Q: The target is the molybdopterin synthase sulfur carrier subunit from Gammaproteobacteria, possibly just one domain of it, and the binder is a nanobody. Here are the two chains, each numbered sequentially from its first residue.
Target: MHQTIEITVHYFAKLRDLTNKEKESIEIAIESTPKDIYKQLNEMYGLPDNPNLKIAINDSFASWESELQDKDKLVFIPPVTGG
Starting nanobody: QVQLQESGGGLVQAGGSLRLSCAASGNIDSIIAMGWYRQAPGKERELVASIFGNVIFIYADSVKGRFTISRDNAKNTVYLQMNSLKPEDTAVYYCAASTRAFDPDGARYPGAYNYWGQGTQVTVSS

Predicted complex (target, then binder):
Amino acid sequence: MHQTIEITVHYFAKLRDLTNKEKESIEIAIESTPKDIYKQLNEMYGLPDNPNLKIAINDSFASWESELQDKDKLVFIPPVTGG
Amino acid sequence: QVQLQESGGGLVQAGGSLRLSCAASGNIDSIIAMGWYRQAPGKERELVASIFGNVIFIYADSVKGRFTISRDNAKNTVYLQMNSLKPEDTAVYYCAASTRAFDPDGARYPGAYNYWGQGTQVTVSS
């Protein structure tokens, strides 16, 4: 695996509490999907498995299998049930 | 109950390349992260590169663009490809693994890793 890209990940609500961060820049393998990234962040931070979680890329809702590009903004959007 | 065995160190001229290998054995399914640290004489051990599940990569600024960390899951082996080597890369390189959660900023601290290899010497002559 030779190529990586840098993205910014944004956390809201419960995820911000669990990561103690509003955002962070991470270097990820090219062709990683939001699903691959969240699985790893779950292991790193102890995030929940959450079937109601949605994602956005560059301010547009996106699929968990979406392709990411360098400098993309990836947002994990928890459901609005409160924290 | 994770064992790490490094190989691939040696003497090389400046501008040259080396590839370090770290084979993991034992309870390898519990490994969250693997990485490489180095320690030059009179200096503290410092992060070189770390890899989380073949997805998230962390590099020291001093090696970005020159070194590449990768993992071969079939062999449970992590590699460090070191290109464009400089005399200041001379150090003992240690493989490390973690089986516990920590954030990517924590990967810069040796205390985040609970298993360590014996170290392999890399010497870069000018």
Where do they meet?

A: The modelled site combines a target helix, from Asp36 to Tyr45, with neighbouring strand residues, chiefly Thr4 and Ile26 to Ala29. The nanobody's CDR2 does most of the work. Phe52 and Ile56 lie against the helix, Val55 reaches Asp36 and Ile37, and Phe57 covers the strand, with Tyr59 beside it on Glu27. The backbones of Val55 and Phe57 also hydrogen-bond to those of Ala29 and Glu27. In CDR3, Asp103 and Pro104 contact Tyr45, Pro104 also touches Met44, and Asp105 forms a salt bridge with Lys21. Structures and outcomes alike are computed, not measured, so experiments could tell a different story.

Q: Start in CDR3. What does the mutation Gly106Glu do?

A: The modelled interface deteriorates, so the starting design remains the incumbent. Gly106 has no lasting contact with the target, and the model cannot place Glu106 reliably. The contacts therefore don't explain the result; a charged side chain replacing glycine's lone hydrogen may disturb the loop itself.

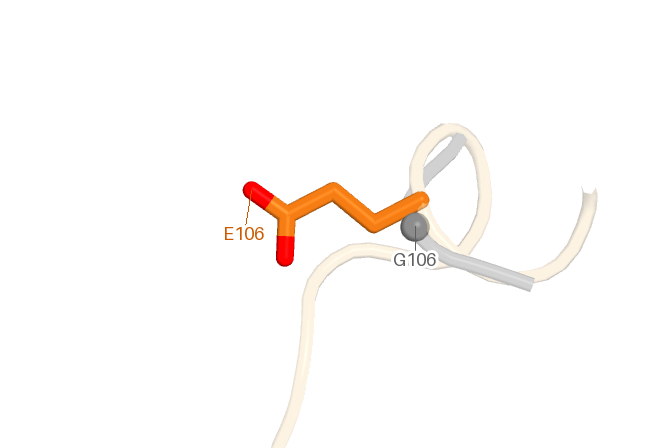
Gly106Glu in close-up, with the old side chain gray, the new one orange and target residues blue, though none is close enough to be drawn. The close-ups each come from a single predicted structure, whose polar contacts are dashed; the text counts only contacts that most of the models share.

Q: Now CDR2. How does Gly53His fare?

A: It comes out behind in the prediction, and Gly53 stays. The glycine only grazes the target's Gln40, and the model gives no dependable position for the histidine. Perhaps there is little room here for a bulky ring.

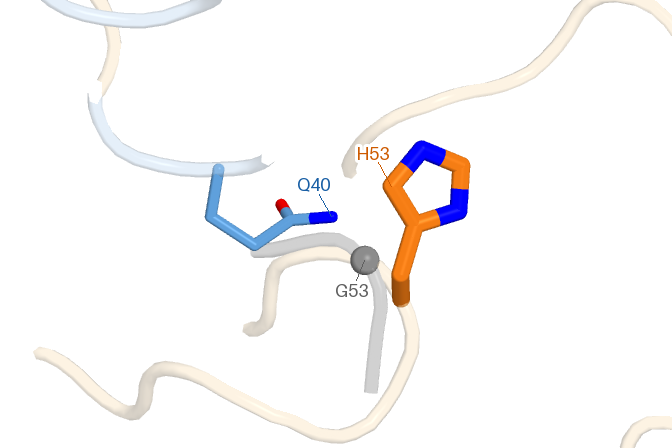
Gly53His in close-up, beside the target's Gln40.

Q: And a much smaller replacement at the same place, Gly53Ser?

A: This mutant is also inferior by the score, so the incumbent is unchanged. Serine adds only a short polar group, yet its placement is uncertain too. Since both a large and a small side chain lose out, the likeliest inference is that this spot prefers no side chain at all.

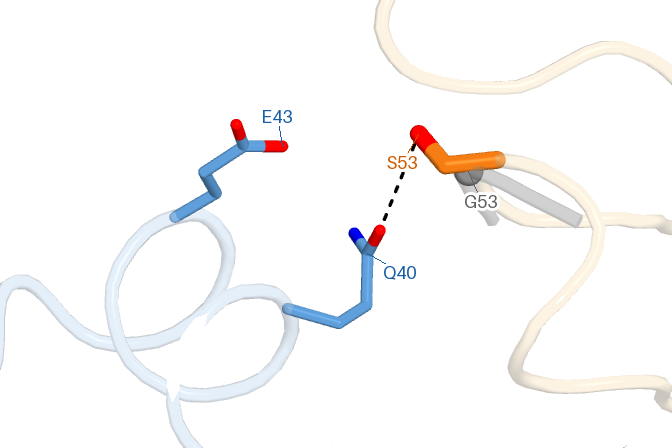
Gly53Ser in close-up, with the target's Gln40 and Glu43.

Q: At the far end of CDR2, what about Tyr59Trp?

A: It is predicted to be damaging, and Tyr59 is kept. The tyrosine rests against the target's Glu27, whereas the model does not settle on a trustworthy pose for Trp59. Both are aromatic, so the bulkier tryptophan, which also lacks tyrosine's hydroxyl, may simply suit this place less well.

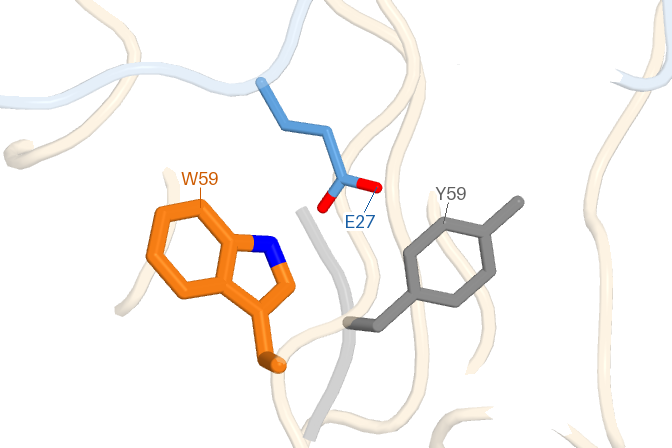
Tyr59Trp, with the mutant laid onto the earlier design's pose, near the target's Glu27.

Q: Next, Val55Asn, also in CDR2?

A: The modelled interaction gets weaker, and the incumbent stands. Val55 sits against Asp36 and Ile37 on the target's helix while its backbone hydrogen-bonds to that of Ala29. No firm pose emerges for Asn55. Asparagine is close to valine in size but polar, so a probable cost is lost hydrophobic contact with Ile37.

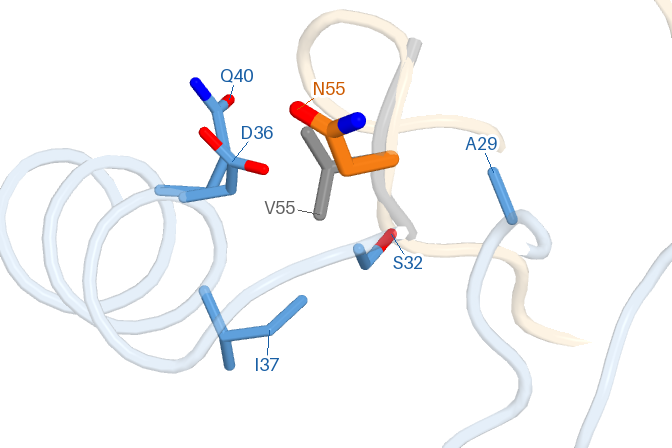
Val55Asn in close-up, with the target's Ala29, Ser32, Asp36, Ile37 and Gln40.

Q: Take three mutations together: Phe57Asn and Tyr59Glu in CDR2, with Asp103Ile in CDR3.

A: The triple mutant falls behind the incumbent and is dropped. Phe57 covers Thr4, Glu27, Ile28 and Ala29, Tyr59 touches Glu27, and Asp103 lies on Tyr45; none of the three replacements is placed with confidence. Two aromatic side chains disappear, and Glu59 would bring negative charge towards the target's own Glu27. Either could hurt, but the blame cannot be divided among the three.

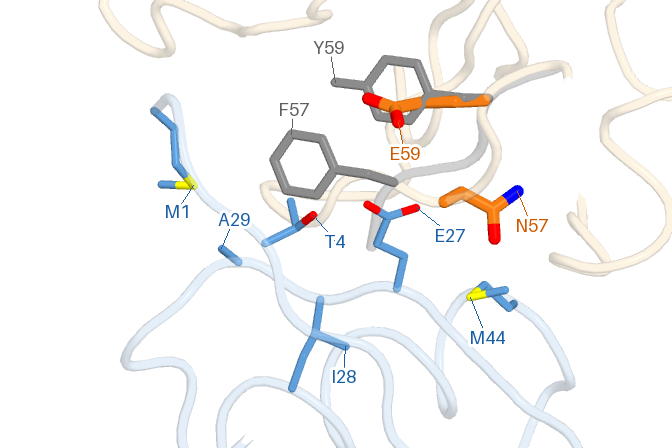
Phe57Asn and Tyr59Glu, with the mutant laid onto the earlier design's pose, near the target's Met1, Thr4, Glu27, Ile28, Ala29 and Met44.

Q: What happens with Phe52Val, at the start of CDR2?

A: The modelled interface gets worse, so Phe52 remains. Its ring spans Gln40 and Met44 on the target's helix. Val52 has no well-defined pose, and, being much smaller, it probably cannot cover the same surface.

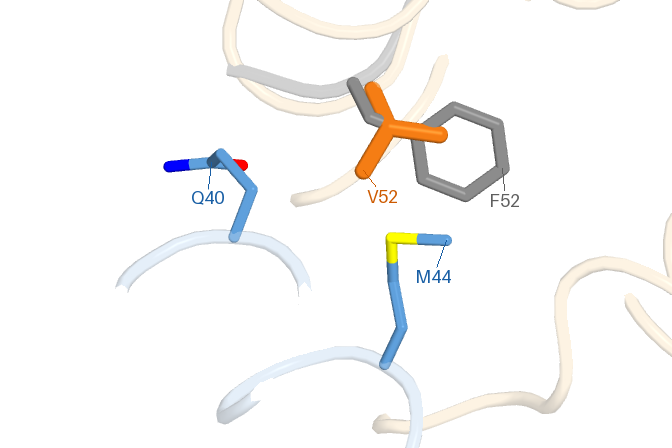
Phe52Val in close-up, with the target's Gln40 and Met44.

Q: Back to CDR3, with Asp103Thr on its own?

A: This one is superior by a wide margin, and the Thr103 design becomes the incumbent. Aspartate and threonine both lie against the target's Tyr45, so the contacts alone don't account for so large a gain. One plausible reason is that a neutral side chain is more comfortable than a charged one beside that aromatic ring.

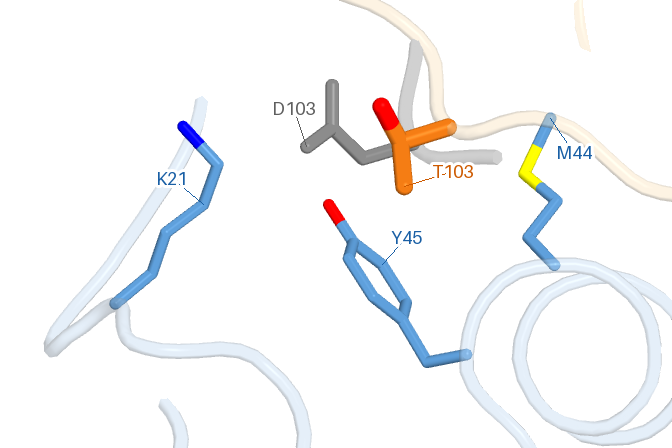
Asp103Thr in close-up, with the target's Lys21, Met44 and Tyr45.

Q: With Thr103 in place, does Phe52Met do anything?

A: It is predicted to be disadvantageous, and Phe52 is retained. Met52 still meets Met44 but gives up the contact with Gln40. Methionine is hydrophobic yet not aromatic, which suggests that greasiness alone doesn't replace the broad phenylalanine ring.

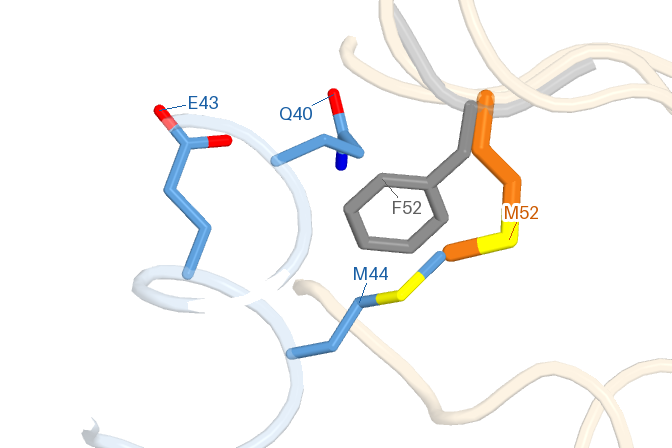
Phe52Met in close-up, with the target's Gln40, Glu43 and Met44.

Q: Move to CDR1. What does Ile32Lys do?

A: It comes out ahead in the prediction, so Lys32 joins Thr103 in the incumbent. Ile32 makes only glancing contact with the target's Glu43; Lys32 forms a salt bridge with it. Opposite charges pairing where a greasy side chain did little is a natural explanation.

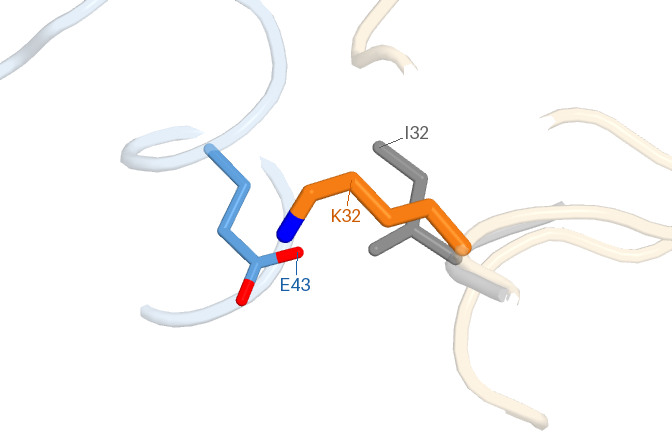
Ile32Lys in close-up, with the target's Glu43.

Q: Another trio, then: Val55Ile in CDR2, plus Phe102Lys and Thr103Gly in CDR3.

A: This mutant is far inferior by the score, and none of its mutations is kept. Before the change, Val55 holds Ala29, Asp36 and Ile37, Phe102 brushes Met44, and Thr103 rests on Tyr45. Afterwards, no reliable pose is available for any of the three. Thr103Gly removes the side chain that meets Tyr45, which may contribute, but the drop belongs to the set as a whole.

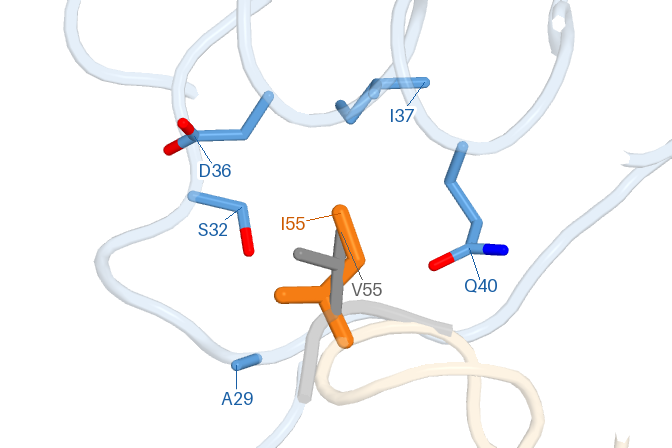
Val55Ile in close-up, with the target's Ala29, Ser32, Asp36, Ile37 and Gln40.

Q: And three CDR3 mutations at once, Phe102Ile, Gly106Glu and Gly111Arg?

A: Together they are predicted to be advantageous, and all three enter the incumbent. Direct contacts hardly explain it: Ile102 still only skims Met44, while positions 106 and 111 have no steady contact before or after. The one listed gain is elsewhere, where Lys32 now also lies against Glu43. Gly106Glu alone scored worse in the starting design, so its share here is unclear, as are those of its partners.

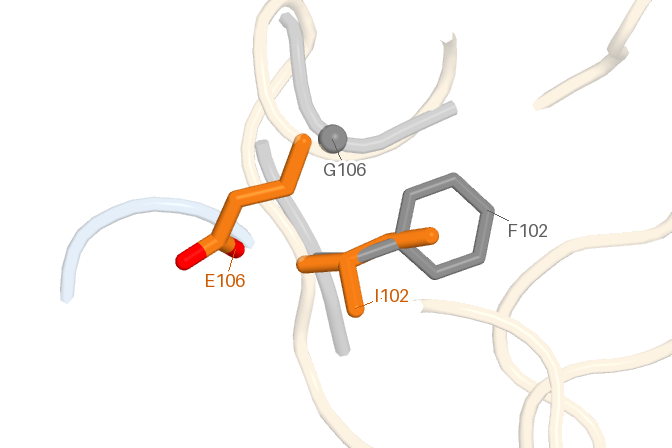
Phe102Ile and Gly106Glu in close-up, with no target residue near enough to be drawn.

Q: Does trimming that new isoleucine, Ile102Val, matter?

A: It is predicted to be tolerated, with essentially no change, so the incumbent keeps Ile102. Both side chains make the same slight contact with Met44. They are similar in size and equally hydrophobic, which fits the neutral result.

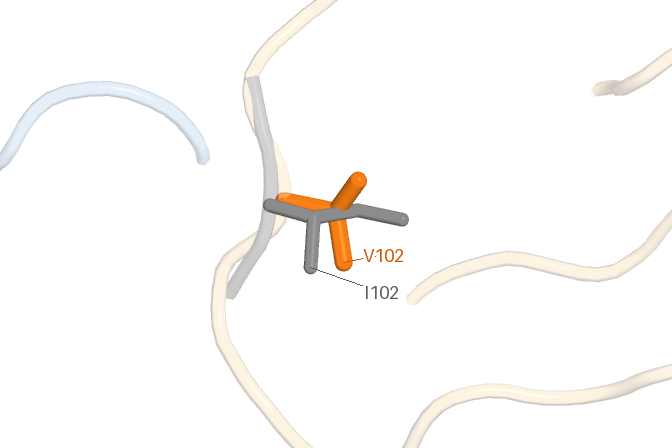
Ile102Val in close-up, with no target residue near enough to be drawn.

Q: Return to position 55 with an aromatic: Val55Phe?

A: The modelled interface deteriorates sharply, and Val55 stays. Phe55 keeps the backbone hydrogen bond to Ala29 and the contact with Asp36, but loses Ile37. Lys32 also stops lying against Glu43. The ring is probably too large for the space valine fills.

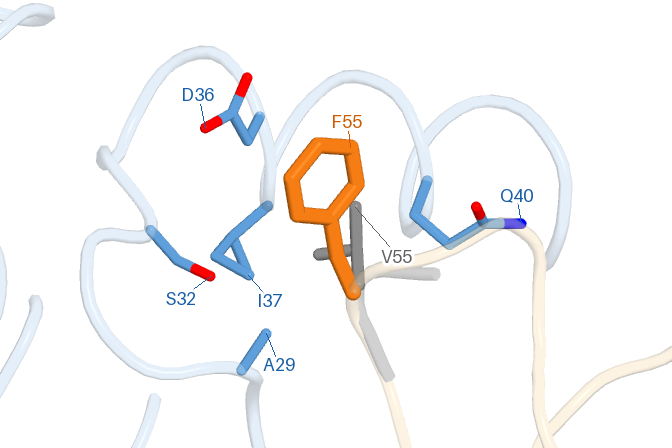
Val55Phe in close-up, with the target's Ala29, Ser32, Asp36, Ile37 and Gln40.

Q: What about a long, charged side chain in CDR3, Thr103Arg?

A: It falls behind in the prediction, leaving Thr103 in the incumbent. Yet Arg103 gains contacts: it keeps Tyr45, adds Thr19, and its side chain hydrogen-bonds to the backbone of Leu18 and Thr19. Against that, its positive charge sits close to the target's Lys21, and Ile56 loses Met44. Repulsion between like charges may outweigh the new bonds.

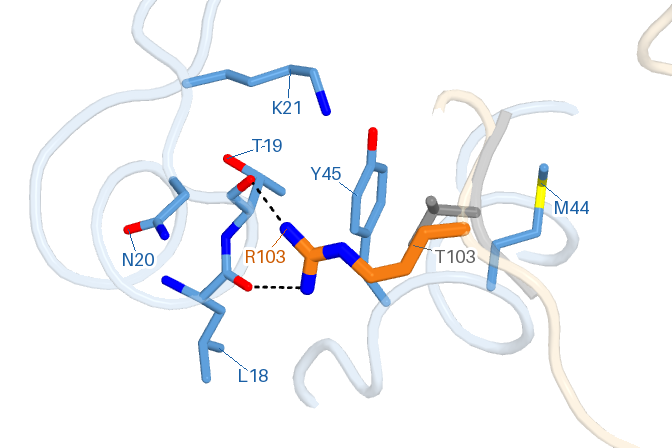
Thr103Arg in close-up, with the target's Leu18, Thr19, Asn20, Lys21, Met44 and Tyr45.

Q: Now position 57 by itself, with Phe57Leu?

A: The modelled interaction gets much weaker, so Phe57 is kept. Leu57 gives up Thr4, Glu27, Ile28 and Ala29, along with the backbone hydrogen bond to Glu27, and touches only Met44 instead. Leucine is hydrophobic but smaller and not aromatic, apparently too little to hold this strand.

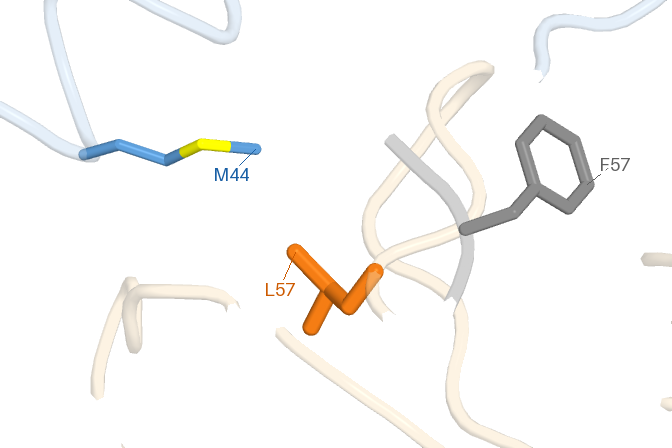
Phe57Leu, with the old binder laid onto the new pose, near the target's Met44.

Q: And the larger aromatic there, Phe57Trp?

A: This mutant is also far behind, and the incumbent stands. The contacts don't explain why. Trp57 keeps every contact of Phe57 and adds His2, while Lys64 gains a salt bridge with Glu6 and Thr103 reaches Met44. The only listed loss is Lys32's packing against Glu43. Tryptophan's extra bulk may carry a cost that the contacts don't show.

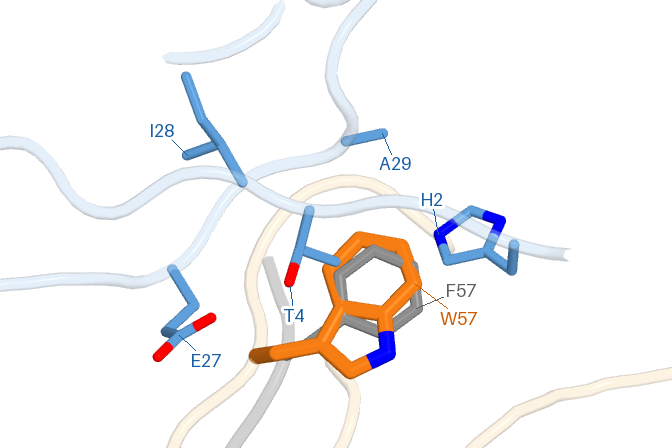
Phe57Trp in close-up, with the target's His2, Thr4, Glu27, Ile28 and Ala29.

Q: Would a slightly longer aliphatic suit position 55, as in Val55Leu?

A: It is predicted to be strongly damaging, and Val55 remains. As with phenylalanine, the backbone bond to Ala29 and the contact with Asp36 survive while Ile37 is lost; here Ile56 also lets go of Leu41. Even modest extra length seems to be too much.

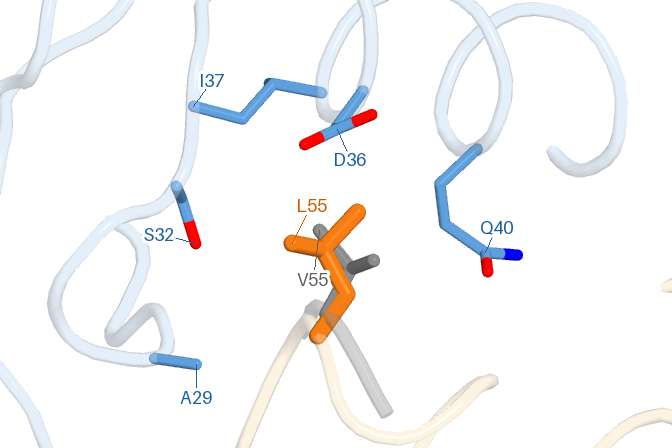
Val55Leu in close-up, with the target's Ala29, Ser32, Asp36, Ile37 and Gln40.

Q: One more CDR3 set: Ile102Tyr, Thr103Pro and Pro104Gly.

A: The set is far inferior by the score, and the incumbent is unchanged. Tyr102 gains Tyr45 and Gly46, Pro103 moves to Met44, and Gly104 makes a backbone hydrogen bond with Met44. In exchange, Pro104's packing on Met44 and Tyr45 disappears, as does Lys32's on Glu43. Swapping proline for flexible glycine may loosen the loop, but the three effects cannot be separated.

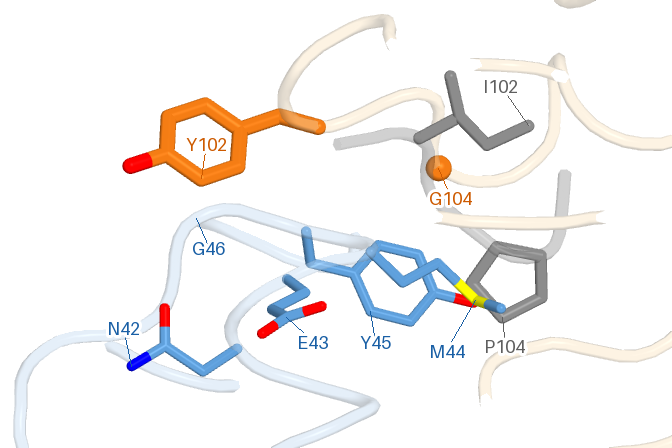
Ile102Tyr and Pro104Gly, with the old binder laid onto the new pose, near the target's Asn42, Glu43, Met44, Tyr45 and Gly46.

Q: So which design finishes on top?

A: The incumbent carrying Ile32Lys, Phe102Ile, Asp103Thr, Gly106Glu and Gly111Arg, which is predicted to be far superior to the starting nanobody.
Final nanobody: QVQLQESGGGLVQAGGSLRLSCAASGNIDSIKAMGWYRQAPGKERELVASIFGNVIFIYADSVKGRFTISRDNAKNTVYLQMNSLKPEDTAVYYCAASTRAITPDEARYPRAYNYWGQGTQVTVSS

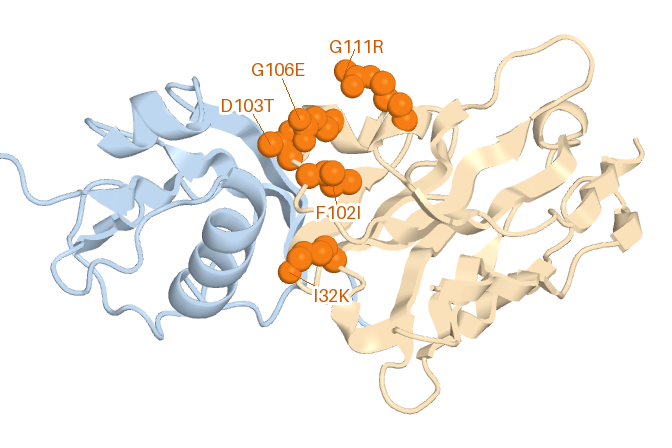
The whole final complex, with the target pale blue, the binder pale orange, and the side chains that differ from the start shown as orange spheres.

Q: What does this target want from a binder?

A: The predictions favor a hydrophobic, closely fitted CDR2. Position 57 wants phenylalanine over the strand: leucine and tryptophan both score far worse. Position 55 wants compact, greasy valine; asparagine, leucine and phenylalanine all lose. Phenylalanine at 52 beats valine and methionine against Gln40 and Met44, tyrosine at 59 beats tryptophan on Glu27, and position 53 is best left as glycine.

Around that core, a positive charge at 32 suits the target's Glu43. At 103, next to Tyr45, small and neutral threonine beats both aspartate and arginine, and a positive charge there also risks Lys21. Position 102 accepts isoleucine or valine alike.

Some points stay open. Ile56 and Asp105 make sensible contacts but are never varied, Pro104 changes only as part of a losing set, and the benefit of Glu106 and Arg111 is seen only in combination with Ile102. The broader caution is that extra contacts are no guarantee: Trp57 and Arg103 both gain some and still score worse.